A tryptophan on a surface loop is the most distinctive residue at this site on the target, an acyltransferase from the Terrabacteria group. The binder is a nanobody of 116 residues, and each chain is numbered sequentially, with no antibody numbering scheme. All structures and binding outcomes here come from computational prediction, and none has been measured.

Target sequence: MTIGRGDVWVPEPESPLGGFIIEDDVIICAGAKIVCARGFLTVGKGAVIGANAVVTKSVPAGEIWAGCPARKIGTR

Starting binder: QVQLQESGGGLVQPGGSLRLSCAASGDVSDLLYLGWYRQSPGKQRELVATIFFNGETDHVYSVKGRFTISRENAKNAWYLQMNSLKPEDTGVYYCHADFDDDEESWGQGTQVTVSS

Computed backbone of the complex, before any changes:
């Protein structure tokens, strides 16, 4: 698991069975938030999460996501 | 399906205050976050503040210390308290909610004008 810059904030899930998975070579830029209230959210291998993005869904491998809510803006 | 309605906008002098309200109809139990956005003429819509499902909040730097997002306890209402308003705060303010089931909702917007 690789995190590029800054802090990653993840609010505690409402369900104890929830969580998130960050695969290898992921870059998460400063101020990004990964929001997973229930279930699992996966950030796929090599994905990039832009600064201050709010990610509410799993991010496919190699994709670049940004914004609030975060959405695909490109690929690596 | 949740519907959002903003209110509380208006004309105010620099240094003044306004409180915007966002009321939701329907079930908000799957809410992930609610955000306030604003759009000035000729500019892109920009995030101002966010409140998450666990009660934590975040504010963009340009409004930190002046604006406060909050939620009314036991109700489907959210607020943006705007203090020390400046002309650059002028714009249409929208509330936006995103839900765990891929549903999202936007309000229709409320105009805020800060003018001397």
């Amino acid at each position: 698991m690789t995190i590029g810059r800054g802090d990653v904030w993840v609010p505690e899930p409402e369900s104890p069975l929830g969580g998130f998975i960050i695969e290898d070579d992921v870059i998460i830029c400063a101020g990004a938030k990964i929001v997973c209230a229930r279930g699992f959210l996966t950030v796929g291998k090599g994905a990039v999460i832009g600064a201050n993005a709010v990610v509410t869904k799993s991010v496919p491998a190699g994709e670049i996501w940004a914004g609030c809510p975060a959405r695909k803006i490109g690929t690596r | 399906q949740v519907q959002l309605q903003e209110s509380g906008g208006g004309l105010v002098q620099p240094g003044g205050s306004l409180r915007l309200s966002c009321a939701a109809s329907g079930d908000v139990s799957d809410l992930l976050y609610l955000g306030w956005y604003r759009q000035s003429p000729g500019k892109q819509r920009e995030l101002v503040a966010t409140i998450f499902f666990n009660g934590e909040t975040d504010h963009v730097y340009s409004v930190k210390g002046r604006f406060t997002i909050s939620r009314e306890n036991a109700k489907n209402a959210w607020y943006l308290q705007m203090n020390s308003l400046k002309p650059e705060d002028t714009g249409v303010y929208y509330c936006h909610a995103d839900f765990d089931d891929d549903e999202e909702s936007w309000g229709q917007g409320t105009q805020v004008t800060v003018s001397s």

Each mutant is made from the best design so far, called the reference, and compared with it.

## S29G/F52A

After S29G/F52A, is the binder predicted to bind more or less avidly? Less avidly. In the starting design, S29 in CDR1 only grazes target R38, while F52 in CDR2 rests against target W9, K33 and V35. The mutant cannot be placed reliably on the target. Losing the aromatic ring seems the likelier cause, although glycine may also loosen CDR1.

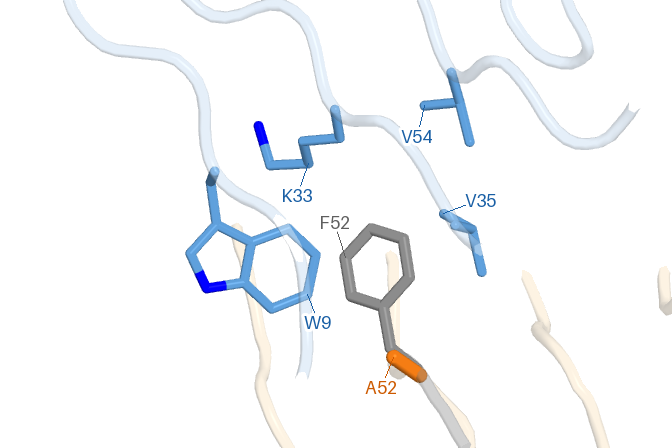
F52A laid onto the reference pose, with the old side chain gray, the new one orange and target W9, K33, V35 and V54 blue. Only one of the repeated predictions is pictured each time, with dashes for its possible hydrogen bonds; the text counts only contacts that most of the models share.

## Y33F/F53S

Is predicted binding diminished in the Y33F/F53S mutant? Yes, it is. Binder Y33 in CDR1 lies against target V54, T56 and C68, and F53 in CDR2 covers the target loop from P11 to E14, along with V35 and A37. No convincing complex emerges for the mutant. Position 33 loses only a hydroxyl and position 53 a whole ring, which points to F53S without proving it responsible.

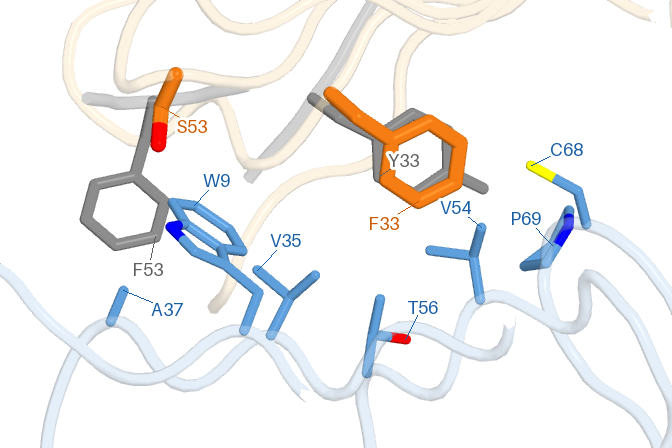
Y33F/F53S with target W9, V35, A37, V54, T56 and C68.

## H96W

Which is expected to bind more tightly, the H96W mutant or the reference? The reference. Binder H96 in CDR3 sits against target P69, and with tryptophan there the binding mode becomes uncertain. Aromatic rings often stack well on proline, but the larger indole may not fit this space.

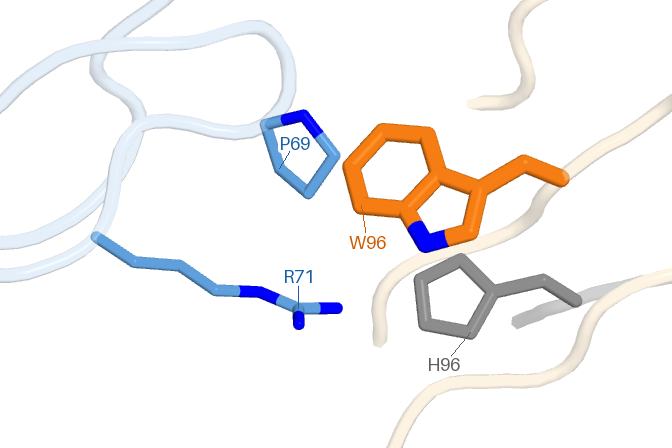
H96W with target P69 and R71.

## N54L

How does N54L compare with the reference in predicted affinity? It falls short. Binder N54 in CDR2 touches target P11, a plausible partner for leucine, yet the mutant has no dependable placement. The contacts do not explain why. Asparagine often supports tight turns, so the loop's shape may suffer.

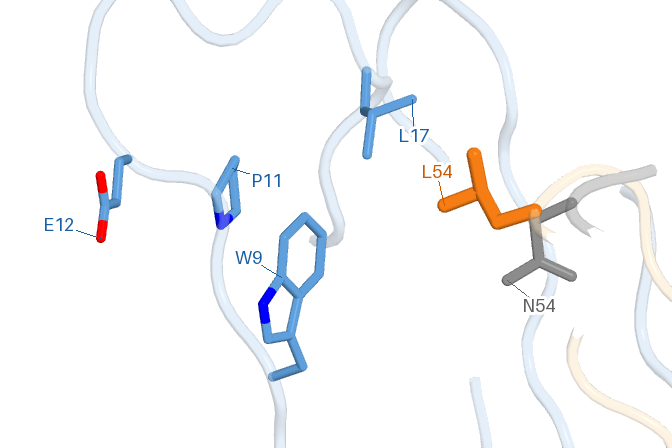
N54L with target W9, P11, E12 and L17.

## F52S/F53P

For modelled binding, is F52S/F53P an upgrade or a downgrade? A downgrade. These neighboring CDR2 rings share target V35 and between them cover a patch that includes target W9, P11 and A37. Without them, the binder finds no well-defined position. Serine and proline probably offer too little hydrophobic surface, and proline may also distort the backbone.

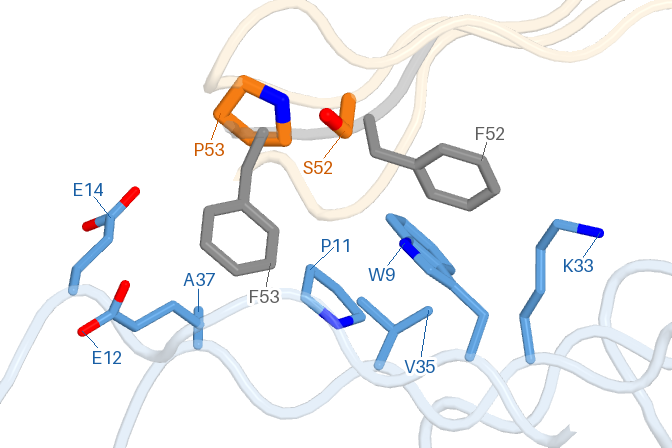
F52S/F53P laid onto the reference pose, with target W9, P11, K33, V35 and A37.

## F52Y/D58E

Does F52Y/D58E affect predicted binding? It doesn't appear to, and the starting design stays the reference. Binder Y52 still meets target W9 and V35, though no longer K33. Also in CDR2, E58 keeps the salt bridge to target K33 without the close packing of D58, while binder L31 gains a backbone hydrogen bond to target R38. Preserving both ring and charge plausibly explains the even result.

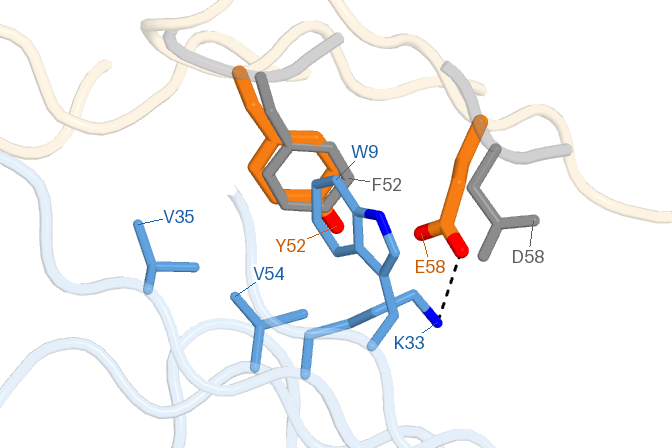
F52Y/D58E with target W9, K33, V35 and V54.

## Y33R/E56Q

With Y33R/E56Q, does the binder bind more or less avidly? Less avidly, the prediction suggests. In the reference, Y33 covers target V54, T56 and C68, and E56 in CDR2 lies against target W9 and hydrogen bonds to it. The mutant's contacts are too uncertain to read. Arginine may be ill suited to that uncharged patch, and glutamine may accept a weaker hydrogen bond than glutamate.

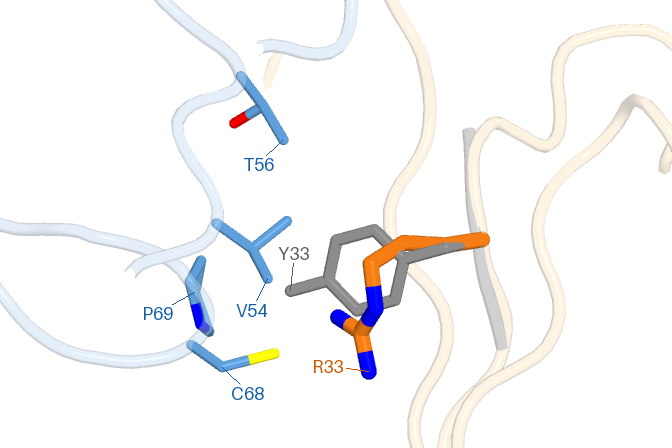
Y33R laid onto the reference pose, with target V54, T56, C68 and P69.

## D102W

Is predicted binding diminished in the D102W mutant? No, it is enhanced, and this mutant becomes the reference. Binder D102 in CDR3 forms a salt bridge with target K57. Tryptophan gives up that charge pairing but stays against the lysine and reaches target W65 and R71. Its broad ring probably suits an aromatic neighbor flanked by long basic side chains. Target K57 also finds new partners, in a salt bridge with binder D98 and a backbone hydrogen bond with binder F99.

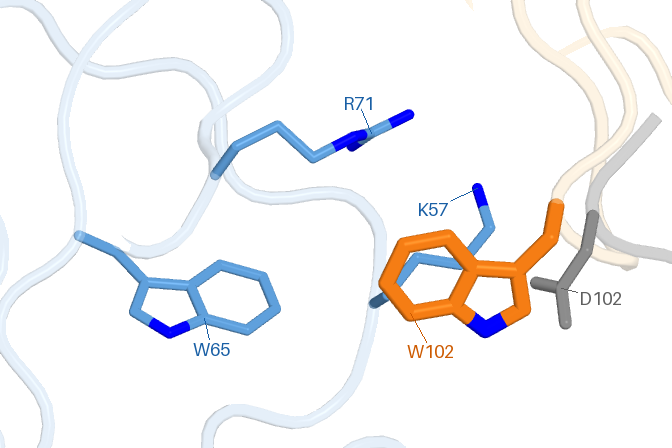
D102W with target K57, W65 and R71.

## F53A/D100S

Between F53A/D100S and the reference, which is predicted to bind more tightly? The reference, by a wide margin. Binder F53 rests on target P11, V35 and A37, and D100 in CDR3 forms a salt bridge with target R38. The mutant lacks both ring and charge, and no reliable complex is found. Either loss could be responsible.

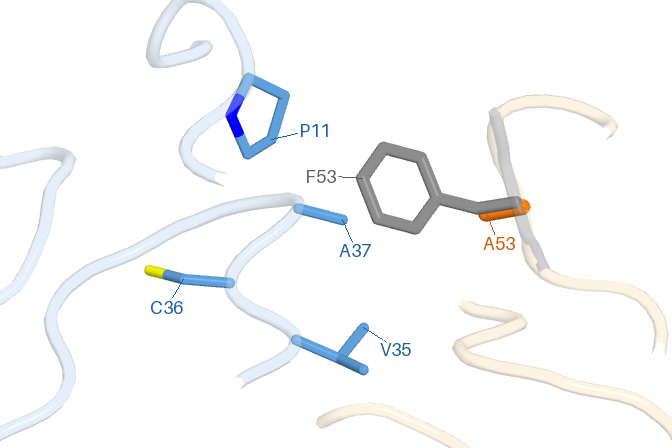
F53A laid onto the reference pose, with target P11, V35, C36 and A37.

## D100L

Where does D100L stand against the reference in computed affinity? It falls far short. Leucine cannot replace the salt bridge from binder D100 to target R38, and the binder's placement becomes doubtful. Because this substitution comes alone, it shows that position 100 matters in its own right, most likely by giving the arginine an opposite charge.

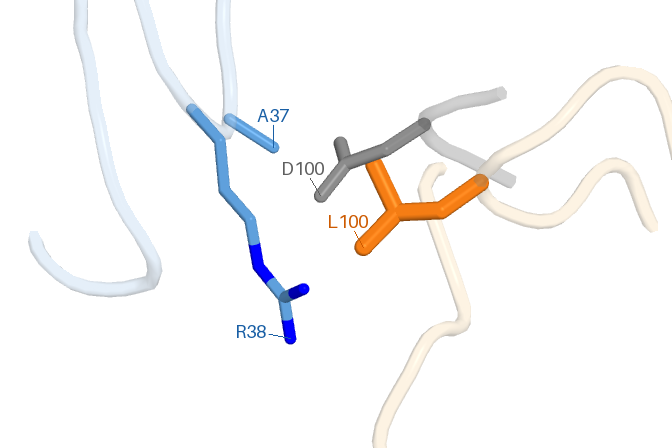
D100L with target A37 and R38.

## T50L/F52Y

Is T50L/F52Y an upgrade or a downgrade for predicted binding? An upgrade, and both substitutions join D102W in the reference. Binder T50 in CDR2 scarcely reaches target C68, whereas the longer, nonpolar leucine settles against it. Binder Y52 keeps target W9 and V35, while its packing against target K33 is lost, as is that of binder D58. Since F52Y makes no evident difference when paired with D58E, leucine is the likelier source of the gain, though it is not tested alone.

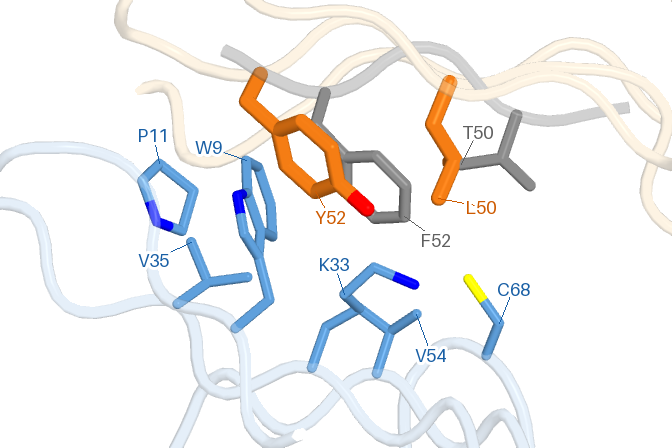
T50L/F52Y with target W9, K33, V35, V54 and C68.

## F53H/H96I

Does F53H/H96I change how the binder binds the target? It seems to: predicted binding weakens sharply. In the reference, F53 contacts target P11, E14, V35 and A37, and H96 contacts target P69. The mutant has no trustworthy binding mode. Histidine may be too polar for the first patch, or branched isoleucine a poor match for the proline, and the effects cannot be separated.

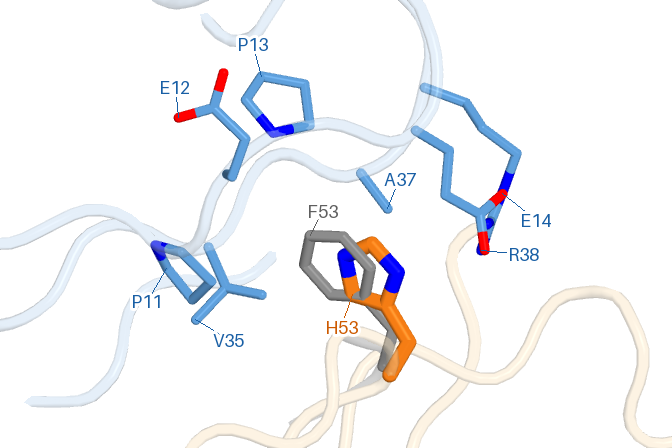
F53H laid onto the reference pose, with target P11, E14, V35 and A37.

## L50P/F53L

After L50P/F53L, is the binder expected to bind more or less avidly? Much less avidly. The substitutions disturb both binder L50, against target C68, and binder F53, against the patch around target P11 and V35. Where the mutant would sit is unclear. Proline may disrupt the strand entering CDR2, and leucine, although hydrophobic, lacks phenylalanine's flat face.

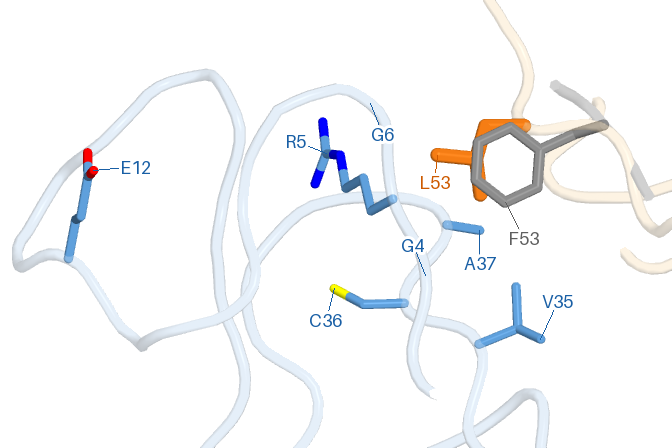
F53L with target G4, R5, G6, E12, V35, C36 and A37.

## D30R/Y33L

Is modelled binding diminished by D30R/Y33L? No, it is enhanced, and both CDR1 substitutions pass into the reference. Binder L33 keeps target V54 but gives up the tyrosine's contacts with T56 and C68. Backbone hydrogen bonds from binder D30 and L31 to target R38 disappear, and R30 brings a like charge near that arginine. In return, binder L32 reaches target A37 and binder D98 reaches target P69. A smaller residue at 33 may let nearby loops settle closer, but the contacts do not readily explain the gain.

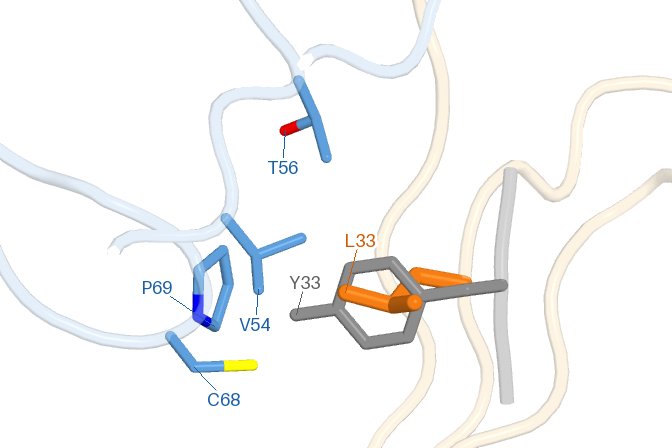
Y33L with target V54, T56, C68 and P69.

## L32I

Which is computed to bind more tightly, L32I or the reference? Neither; they look equivalent, so L32 stays. In CDR1, leucine touches target A37 and T56, whereas isoleucine touches V35 and T56, and binder L33 loses its contact with target V54. The two isomers appear to trade one small hydrophobic neighbor for another at little cost.

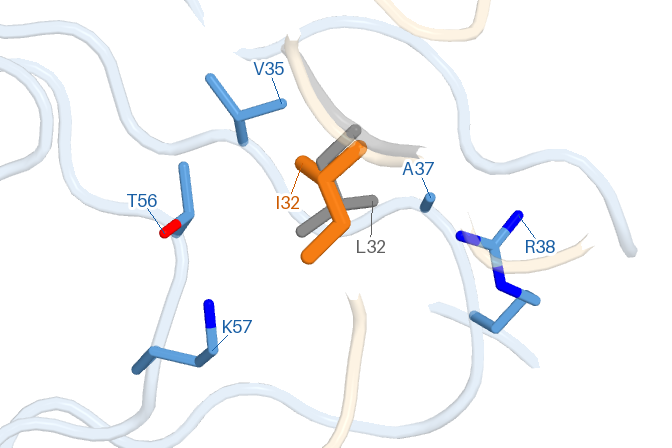
L32I with target V35, A37, R38, T56 and K57.

## H96E/W102Y

How does the predicted affinity of H96E/W102Y compare with that of the reference? It falls far below. Binder E96 only brushes target P69, and Y102 keeps target K57 without reaching W65 or R71. Binder F99 loses its backbone hydrogen bond to target K57 and binder L33 leaves target V54, although binder L32 gains target V35. Both substitutions thin the packing of CDR3, so both may contribute.

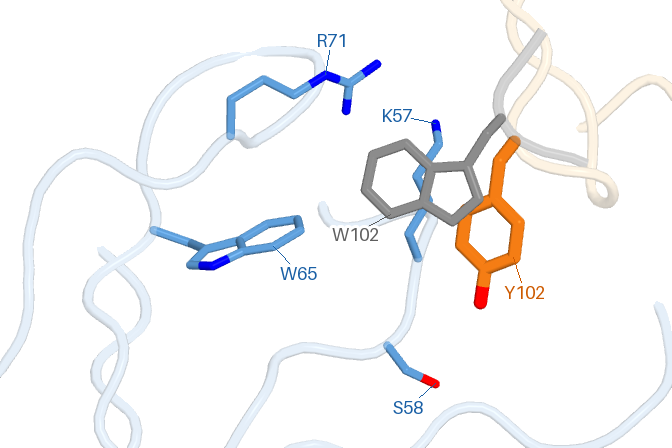
W102Y with target K57, S58, W65 and R71.

## F53M

For computed binding, is F53M an upgrade or a downgrade? A large downgrade. Binder F53 spans target P11, E14, V35, C36 and A37. Methionine keeps only V35 and A37 of these and picks up target W9, while binder Y52 and E56 lose their packing against that tryptophan. This lone substitution suggests that hydrophobicity is not enough here and that the ring's shape helps seat CDR2.

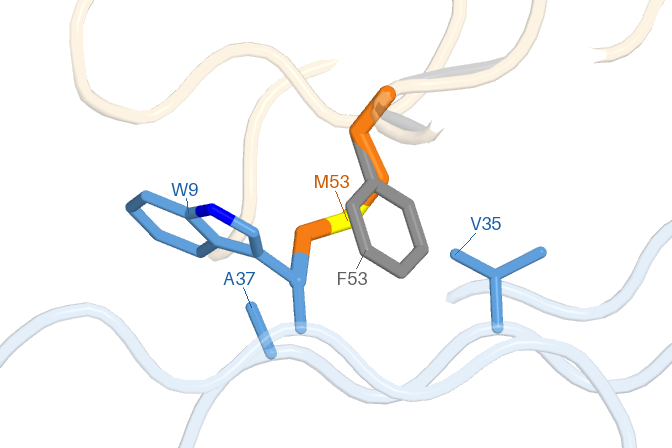
F53M with target W9, V35 and A37, the reference binder laid onto the mutant's pose.

## L33Y/D98F

Does L33Y/D98F have any effect on predicted binding? Yes, it weakens greatly. Binder D98 hydrogen bonds to target T56 and forms salt bridges with target K57 and R71, whereas phenylalanine merely rests against T56 and P69. The restored Y33 regains target C68, and binder L32 gains target V35. However, binder H96 leaves target P69, and the hydrogen bonds from framework Y37 to the target C68 backbone and from binder F99 to target K57 are lost. Removing the aspartate is a plausible cause, though tyrosine may share the blame.

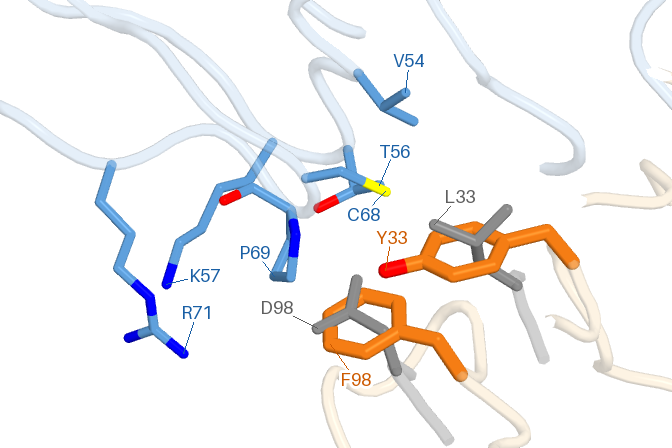
L33Y/D98F with target V54, T56, K57, C68, P69 and R71.

## F53I/D98R

After F53I/D98R, is the binder predicted to bind more or less avidly? Far less avidly, with no credible arrangement on the target. Isoleucine removes the binder ring that covers target P11, V35 and their neighbors, while arginine reverses the charge that pairs with target K57 and R71. Poorer packing and repulsion could each play a part.

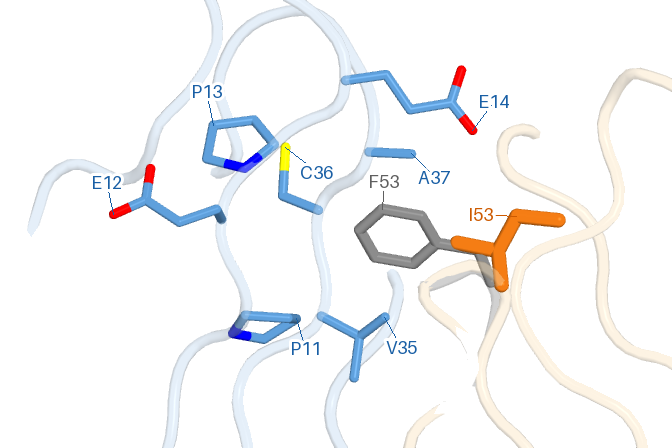
F53I laid onto the reference pose, with target P11, E14, V35, C36 and A37.

## The resulting design

Which design comes out best overall? The one carrying D30R/Y33L/T50L/F52Y/D102W, which is predicted to bind far better than the starting binder and has a confidently modelled interface.

Final binder: QVQLQESGGGLVQPGGSLRLSCAASGDVSRLLLLGWYRQSPGKQRELVALIYFNGETDHVYSVKGRFTISRENAKNAWYLQMNSLKPEDTGVYYCHADFDDWEESWGQGTQVTVSS

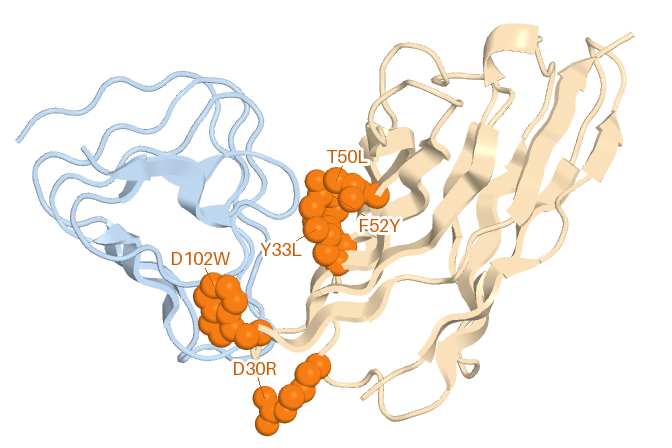
The whole final complex, with the target pale blue, the binder pale orange and the side chains that differ from the start as orange spheres.

What does this target want from a binder? In CDR2, the predictions favor aromatic rings over the surface around target W9, P11, V35 and A37. That means phenylalanine at binder position 53, and phenylalanine or tyrosine at 52. Every mutant that replaces F53 fares worse, though only methionine is tested alone. Leucines at binder positions 50 and 33 are favored against target C68 and V54, but each arrives with another substitution, as does R30, whose own value is unclear. Binder position 32 accepts leucine or isoleucine.

In CDR3, the predictions favor tryptophan at 102 against target K57, W65 and R71, and histidine at 96 against target P69. They also favor acidic side chains facing the target's basic ones: binder D100 for target R38 and, on less direct evidence, binder D98 for target K57 and R71. They argue against removing the CDR2 rings, putting leucine at 54 or tryptophan at 96, and giving up the negative charge at 100 or, probably, 98. A salt bridge can still be worth trading, as at 102, where a larger side chain covers more of the target and another acid takes over the pairing.